Target, a MEDS domain-containing protein from Bacillaceae: MQDLTKGHVLYLFKNQDQYISDVIEFVLSGLERNEYSIIIENDRMTPLIKESLTLKLNKSCLKKVEFINNYDFYYAKGDFRVNSIFDYLPNLIEGYSEQDLTVRSWAHVEWRDELEVSKKLSASEKEADLIVAKTKLLSVCAYDSDRVSQELKESLLFCHNFFVNE

Starting binder, a nanobody: QVQLQESGGGLVQPGGSLRLSCAASGSISSIDAMGWYRQAPGKQREPVAISFSSGSTKYAEPVKGRFTISRDNAQNKVYLQMNSLKPEDTAVYYCWLNQFGSVRGSWGQGTQVTVSS

In silico complex, binder last:
Amino acid sequence: MQDLTKGHVLYLFKNQDQYISDVIEFVLSGLERNEYSIIIENDRMTPLIKESLTLKLNKSCLKKVEFINNYDFYYAKGDFRVNSIFDYLPNLIEGYSEQDLTVRSWAHVEWRDELEVSKKLSASEKEADLIVAKTKLLSVCAYDSDRVSQELKESLLFCHNFFVNE
Amino acid sequence: QVQLQESGGGLVQPGGSLRLSCAASGSISSIDAMGWYRQAPGKQREPVAISFSSGSTKYAEPVKGRFTISRDNAQNKVYLQMNSLKPEDTAVYYCWLNQFGSVRGSWGQGTQVTVSS
């Protein structure tokens, strides 16, 4: 994880404490590279990550971390869309590029129904992969391994440059 | 842990063929997937062909019909038969293996494939 500087990373996790530790490491390594971190996460996990970051970082560094609710992000258009990054990323990149800064993203992908995901996710991840390749950003897509079927895992593996399995 | 050793790379003319081989050794219990990635100069590493324990295989679009992945489960080996090679196939090819319950997959050190007149 800490050696990666760009690419589309598939991250499967089981353990909550290890997950939080890995998100923290992602943020810390980004700060070392003078990068802003966008964390797309649910309302239960966000306070836990913020608490840990507040213990480790001063106010100046904390301003370089932005949290977005993952359900607001993925359902912004009314239905599930993993590629909602296409709707937000151009403005964020433009703003940061004008300040000679770069961005990395960590997204906890969640959904309500397996059928909804299996129909849409692979296509959406392929589109996201093209954007990540063009923009040269580090983008992590994190999935709870207990919610990922073997068929979905196989599709996701082929849409990403790197794979981390907890 | 797991060690991966690639072989079979080299220089070949356009239209030629190569067969890559990868042997896995060490602490191997239950293989989830084995396959090949490649990285051309100045580009990101990308998947080429992956064989899953389910029996499923997947190929990158540029190599479909030209490359064939196969496995020898008894010897923990994976092969990539590369036919009708093009200059665009020039890259370092990395063997990759993931085990069920593993934290991270394992990578080989890579073998160079160069397709040039």
């Amino acid at each position: 994880m800490q050696d990666l500087t760009k690419g589309h990373v598939l991250y499967l996790f089981k353990n909550q404490d290890q997950y939080i530790s890995d998100v923290i490491e992602f943020v810390l390594s980004g700060l070392e590279r003078n990068e802003y971190s966008i964390i797309i996460e649910n309302d239960r996990m966000t306070p836990l990550i913020k608490e840990s970051l507040t213990l480790k970082l001063n106010k100046s560094c904390l301003k370089k971390v932005e949290f977005i609710n993952n359900y607001d992000f993925y359902y912004a258009k009314g239905d599930f869309r993993v590629n909602s990054i296409f709707d937000y990323l151009p403005n964020l990149i433009e703003g940061y590029s004008e300040q000679d800064l770069t961005v990395r993203s960590w997204a906890h992908v969640e959904w309500r129904d397996e059928l909804e995901v299996s129909k849409k996710l692979s296509a959406s991840e392929k589109e996201a992969d093209l954007i990540v390749a063009k923009t040269k950003l580090l983008s992590v897509c994190a999935y709870d391994s207990d919610r990922v079927s073997q068929e979905l895992k196989e599709s996701l593996l082929f849409c990403h440059n790197f794979f981390v399995n907890e | 842990q797991v060690q991966l050793q690639e072989s079979g790379g080299g220089l070949v003319q356009p239209g030629g063929s190569l067969r890559l081989s990868c042997a896995a050794s060490g602490s191997i219990s239950s293989i989830d997937a084995m396959g090949w990635y490649r990285q051309a100069p100045g580009k990101q590493r990308e998947p080429v062909a992956i064989s899953f324990s389910s029996g499923s295989t997947k190929y990158a679009e540029p190599v479909k019909g030209r490359f064939t992945i196969s496995r020898d489960n008894a010897q923990n080996k994976v092969y990539l038969q590369m036919n009708s090679l093009k200059p665009e196939d020039t890259a370092v090819y990395y063997c990759w293996l993931n085990q069920f319950g593993s934290v991270r997959g394992s990578w080989g050190q890579g073998t160079q494939v160069t397709v040039s007149s």

The site spans a target helix bearing K153, E154, L157 and F158, a strand bearing F163 and N165, and nearby loops. The binder meets the helix mainly through CDR2 and framework residues, and the strand through CDR3. Numbering is sequential along each chain rather than by an antibody scheme. All structures and binding changes are computed, not measured in the lab. Each design is built on and compared with the best so far, called the working design.

Design 1 carries F52→V/K58→V in CDR2. Binder F52 rests against target E154 and L157, and binder K58 against target E154 and F158. Predicted association is strongly disfavored relative to the starting binder. No reliable binding mode emerges. Valine may be too short to cover the helix, although the loss cannot be assigned to either swap.

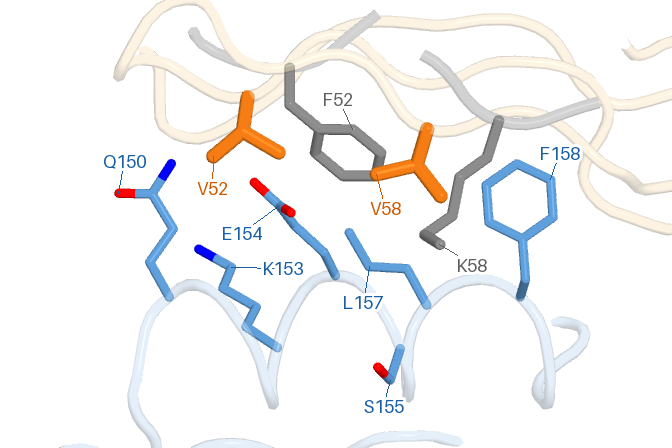
F52→V/K58→V beside target E154, L157 and F158, with old side chains gray, new ones orange and target residues blue. In every panel, a dashed line is a polar contact in that particular model; some don't hold up in repeat predictions, and the text doesn't count them.

Design 2 makes N98→H in CDR3, where the asparagine lies against target F163. Predicted binding stays about where it was. The histidine keeps F163 and reaches target N165, while binder W96 picks up target L157. These added contacts bring no clear benefit, and the swap is not kept.

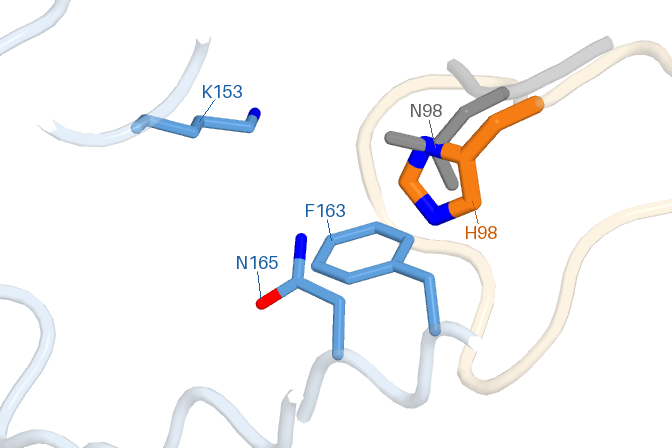
N98→H with target F163 and N165.

Design 3 makes F52→Q alone, replacing the ring that covers target E154 and L157. In silico, this should lower affinity sharply. The binder cannot be placed with confidence. A flexible, polar amide is probably a poor substitute for a broad nonpolar face against the leucine and the hydrocarbon part of the glutamate.

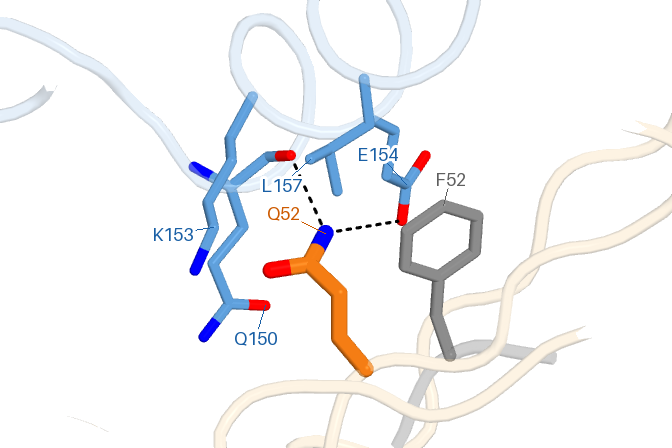
F52→Q with target E154 and L157.

Design 4 makes K58→Y, at the lysine lying along target E154 and F158. Modelled affinity falls steeply, and the complex has no well-defined arrangement. Lysine offers a slender chain to the phenylalanine and a positive charge near the glutamate. The rigid, neutral tyrosine may fail on shape, charge or both.

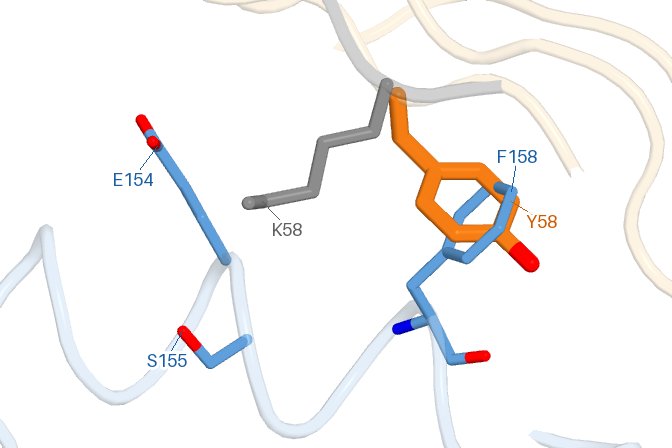
K58→Y laid onto the earlier design's pose, with target E154, S155 and F158.

Design 5 combines S54→Q/S102→K. Binder S54 in CDR2 hydrogen-bonds to target E154, and S102 in CDR3 forms a backbone hydrogen bond with target N165. The pair is predicted to be an improvement and enters the working design. Binder Q54 now leans on target Q150, while K102 only grazes N165. Both earlier hydrogen bonds thus appear dispensable. The longer glutamine may help by reaching farther along the helix, but neither swap is tested alone.

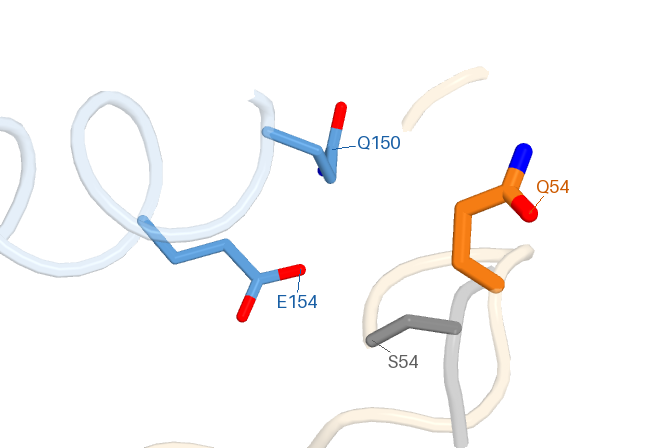
S54→Q with target Q150 and E154.

Design 6 makes V103→K in CDR3, where the valine's backbone hydrogen-bonds to that of target N165. Per the model, this probably enhances recognition of the target, and the swap is carried forward. The backbone bond persists and no new contact is evident. A positive charge near the acidic end of the target chain, at E166, is a plausible but unconfirmed reason for the gain.

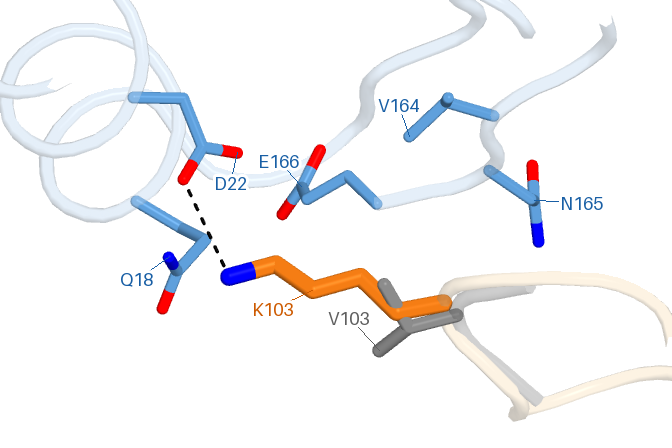
V103→K with target V164, N165 and E166.

Design 7 returns to N98→H, again replacing the asparagine against target F163, now with binder Q54, K102 and K103 present. Predicted association is favored over the working design, which takes up the swap. The histidine again touches target F163 and N165, and this time binder K103 gains a salt bridge to target E166. The ring may settle CDR3 so that the lysine can pair. That would explain why the same swap is neutral in design 2, which has valine at 103.

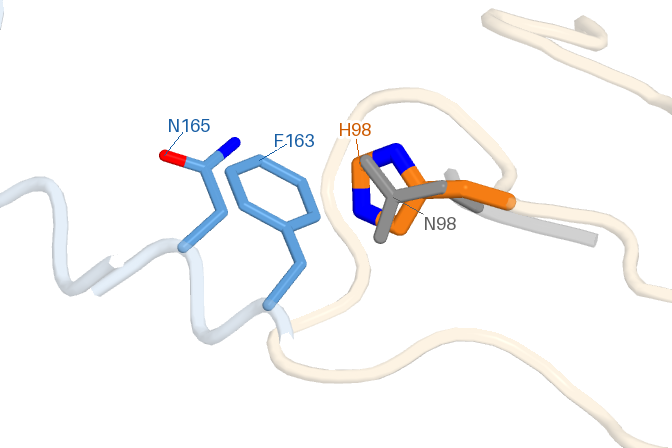
N98→H with target F163 and N165.

Design 8 carries K58→Y/R104→E. Binder K58 contacts target E154 and F158, and R104 in CDR3 forms a salt bridge with target D3. Computed binding gets much worse, with no dependable placement of the binder. Glutamate would be expected to repel D3, but K58→Y alone causes a large loss in design 4, so the cost of the charge reversal is unknown.

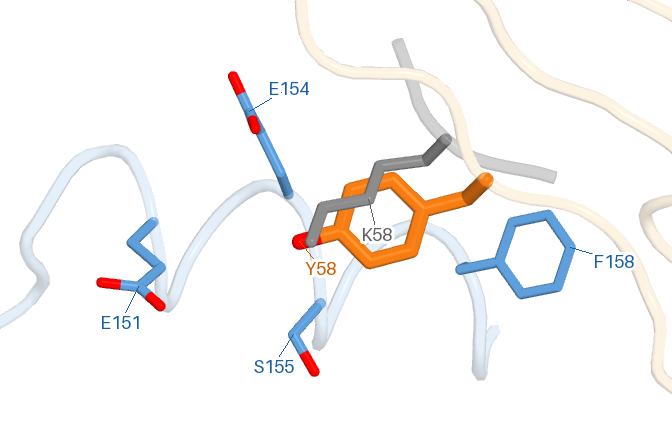
K58→Y with target E151, E154, S155 and F158.

Design 9 makes F100→Y at a CDR3 position with no persistent target contact. In silico, this should not appreciably alter affinity. The tyrosine also stays clear of the target, so its hydroxyl presumably finds no partner there. The working design keeps F100.

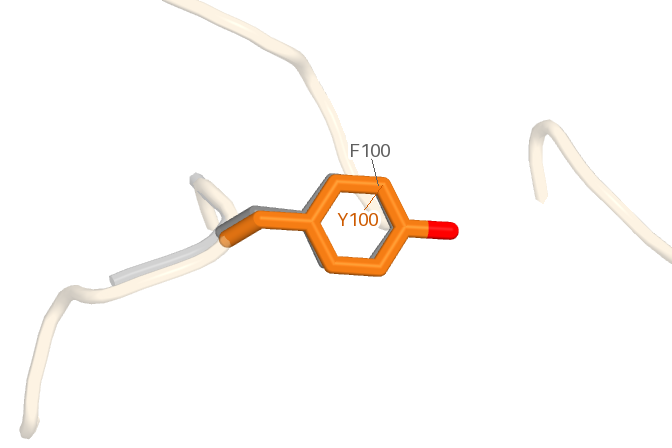
F100→Y, with no target residue close enough to be drawn.

Design 10 makes F52→S, putting a small polar side chain in place of the ring against target E154 and L157. Predicted affinity drops markedly. The serine still touches E154 and hydrogen-bonds to it, but the L157 contact is gone. Together with the glutamine result, this suggests that polar groups here cannot make up for lost nonpolar coverage.

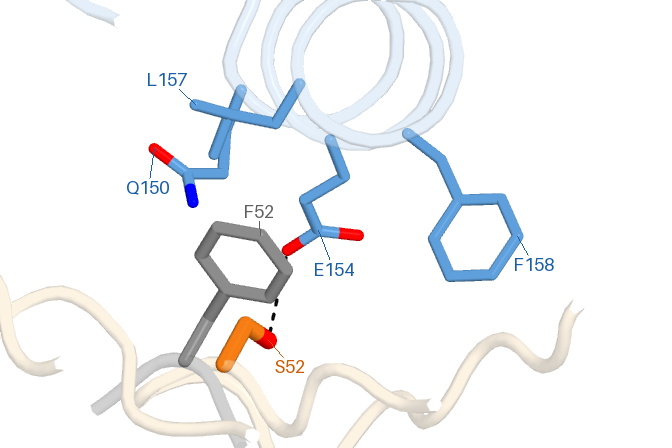
F52→S with target Q150, E154, L157 and F158.

Design 11 makes Y59→F in CDR2, where the tyrosine only brushes target F158. For predicted binding, the swap is likely a wash, and it is not kept. The new ring makes the same marginal contact, which suggests that the hydroxyl contributes little to the interface.

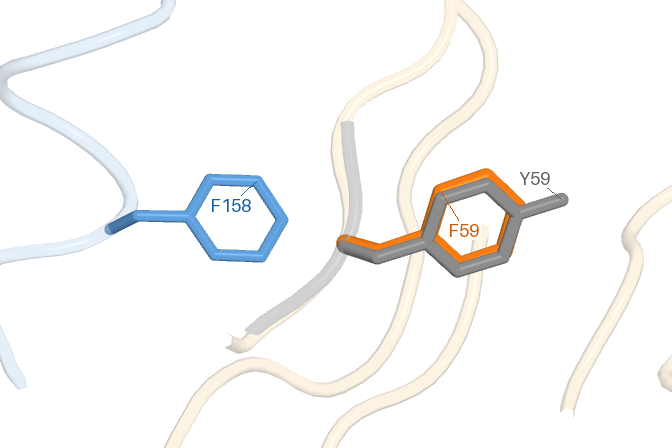
Y59→F with target F158.

Design 12 combines F52→R/K103→N. Binder F52 covers target E154 and L157, while K103 holds the backbone of target N165 and both touches and forms a salt bridge with target E166. Per the model, the pair probably impairs recognition severely. No credible complex results. Arginine could in principle pair with E154 but lacks the nonpolar ring, and asparagine cannot form a salt bridge. Either change could account for the loss.

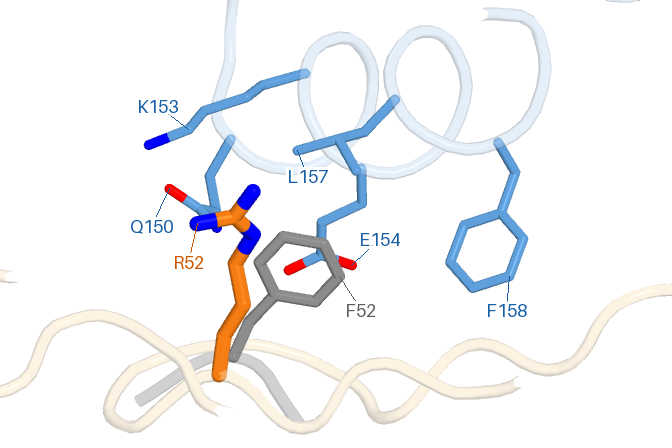
F52→R laid onto the earlier design's pose, with target K153, E154 and L157.

Design 13 carries D32→Y/K58→I. Binder D32 in CDR1 forms a salt bridge with target K153, and K58 lies against target E154 and F158. Predicted association is far weaker than for the working design, and the binder's position is uncertain. Both swaps remove a charge that complements the helix, which may explain the result, but their effects cannot be separated.

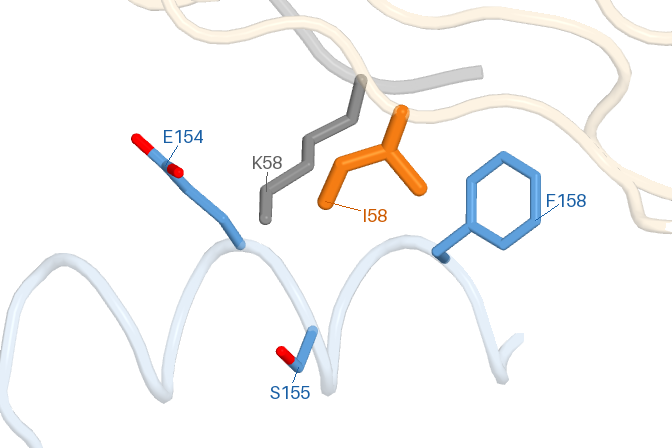
K58→I with target E154, S155 and F158.

Design 14 makes K103→V, restoring the starting residue in place of the lysine that engages target N165 and E166. Computed binding gets much worse, and no trustworthy pose is found. Valine cannot pair with E166, which supports a role for the charge. The contacts do not fully explain the size of the drop, however, because earlier designs bind in the model with V103.

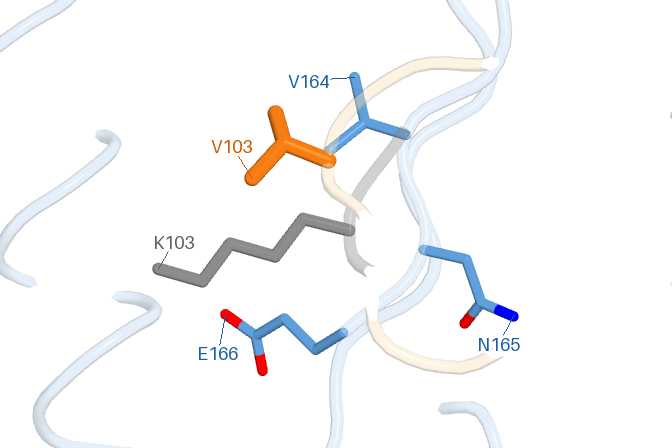
K103→V with target V164, N165 and E166.

Design 15 makes K58→Y alone in the current working design, where the lysine still contacts target E154 and F158. In silico, this should lower affinity greatly. The binder again lacks a settled position. The swaps gained since design 4 evidently do not offset whatever fit or charge the lysine supplies.

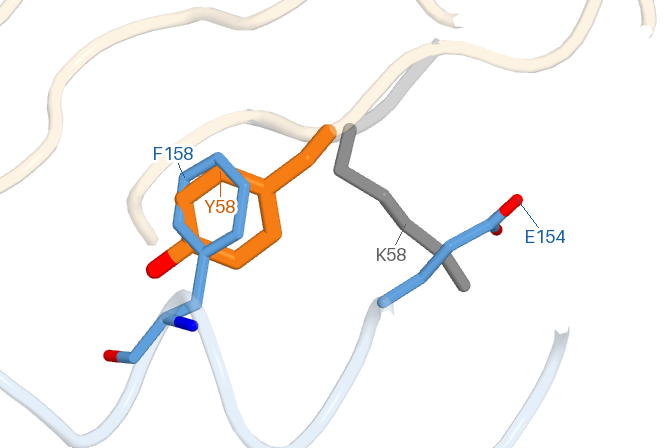
K58→Y laid onto the earlier design's pose, with target E154 and F158.

The best overall is design 7, carrying S54→Q/N98→H/S102→K/V103→K. Its modelled interface is confident, and its predicted binding is far better than that of the starting binder.

Final sequence: QVQLQESGGGLVQPGGSLRLSCAASGSISSIDAMGWYRQAPGKQREPVAISFSQGSTKYAEPVKGRFTISRDNAQNKVYLQMNSLKPEDTAVYYCWLHQFGKKRGSWGQGTQVTVSS

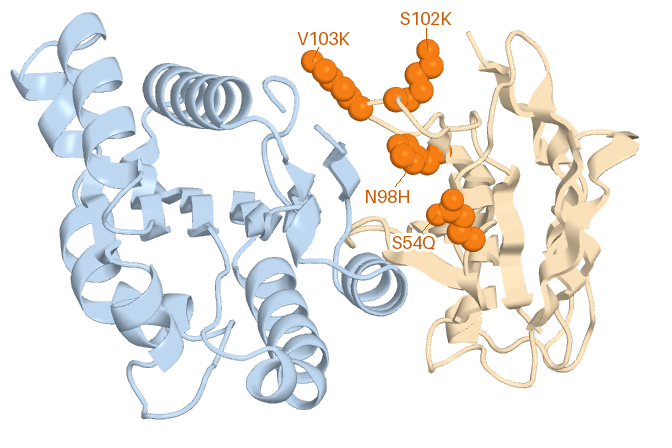
The whole final complex, with the target pale blue, the binder pale orange and side chains that differ from the start as orange spheres.

Against the target helix, the predictions favor a large nonpolar ring at binder position 52, covering target E154 and L157, and a long, positively charged side chain at 58, along target E154 and F158. Every design that replaces F52 or K58 fares far worse. The clearest swaps to avoid are glutamine or serine at 52 and tyrosine at 58, since each is tested alone. Binder P47, I50 and A60 also surround target F158, and binder S56 hydrogen-bonds to target E154, though none of these is varied.

Along the target strand, the predictions favor histidine at binder 98, joining W96 against target F163, together with lysine at 103, which keeps the backbone bond to target N165 and pairs with target E166. Returning 103 to valine is strongly disfavored in this setting. Binder Q54 and K102 are supported only as a pair, and neither holds a steady contact in the final complex. The salt bridges from binder D32 to target K153 and from binder R104 to target D3 appear worth preserving, although neither is tested in isolation. Binder positions 59 and 100 tolerate exchange between phenylalanine and tyrosine, with no predicted gain.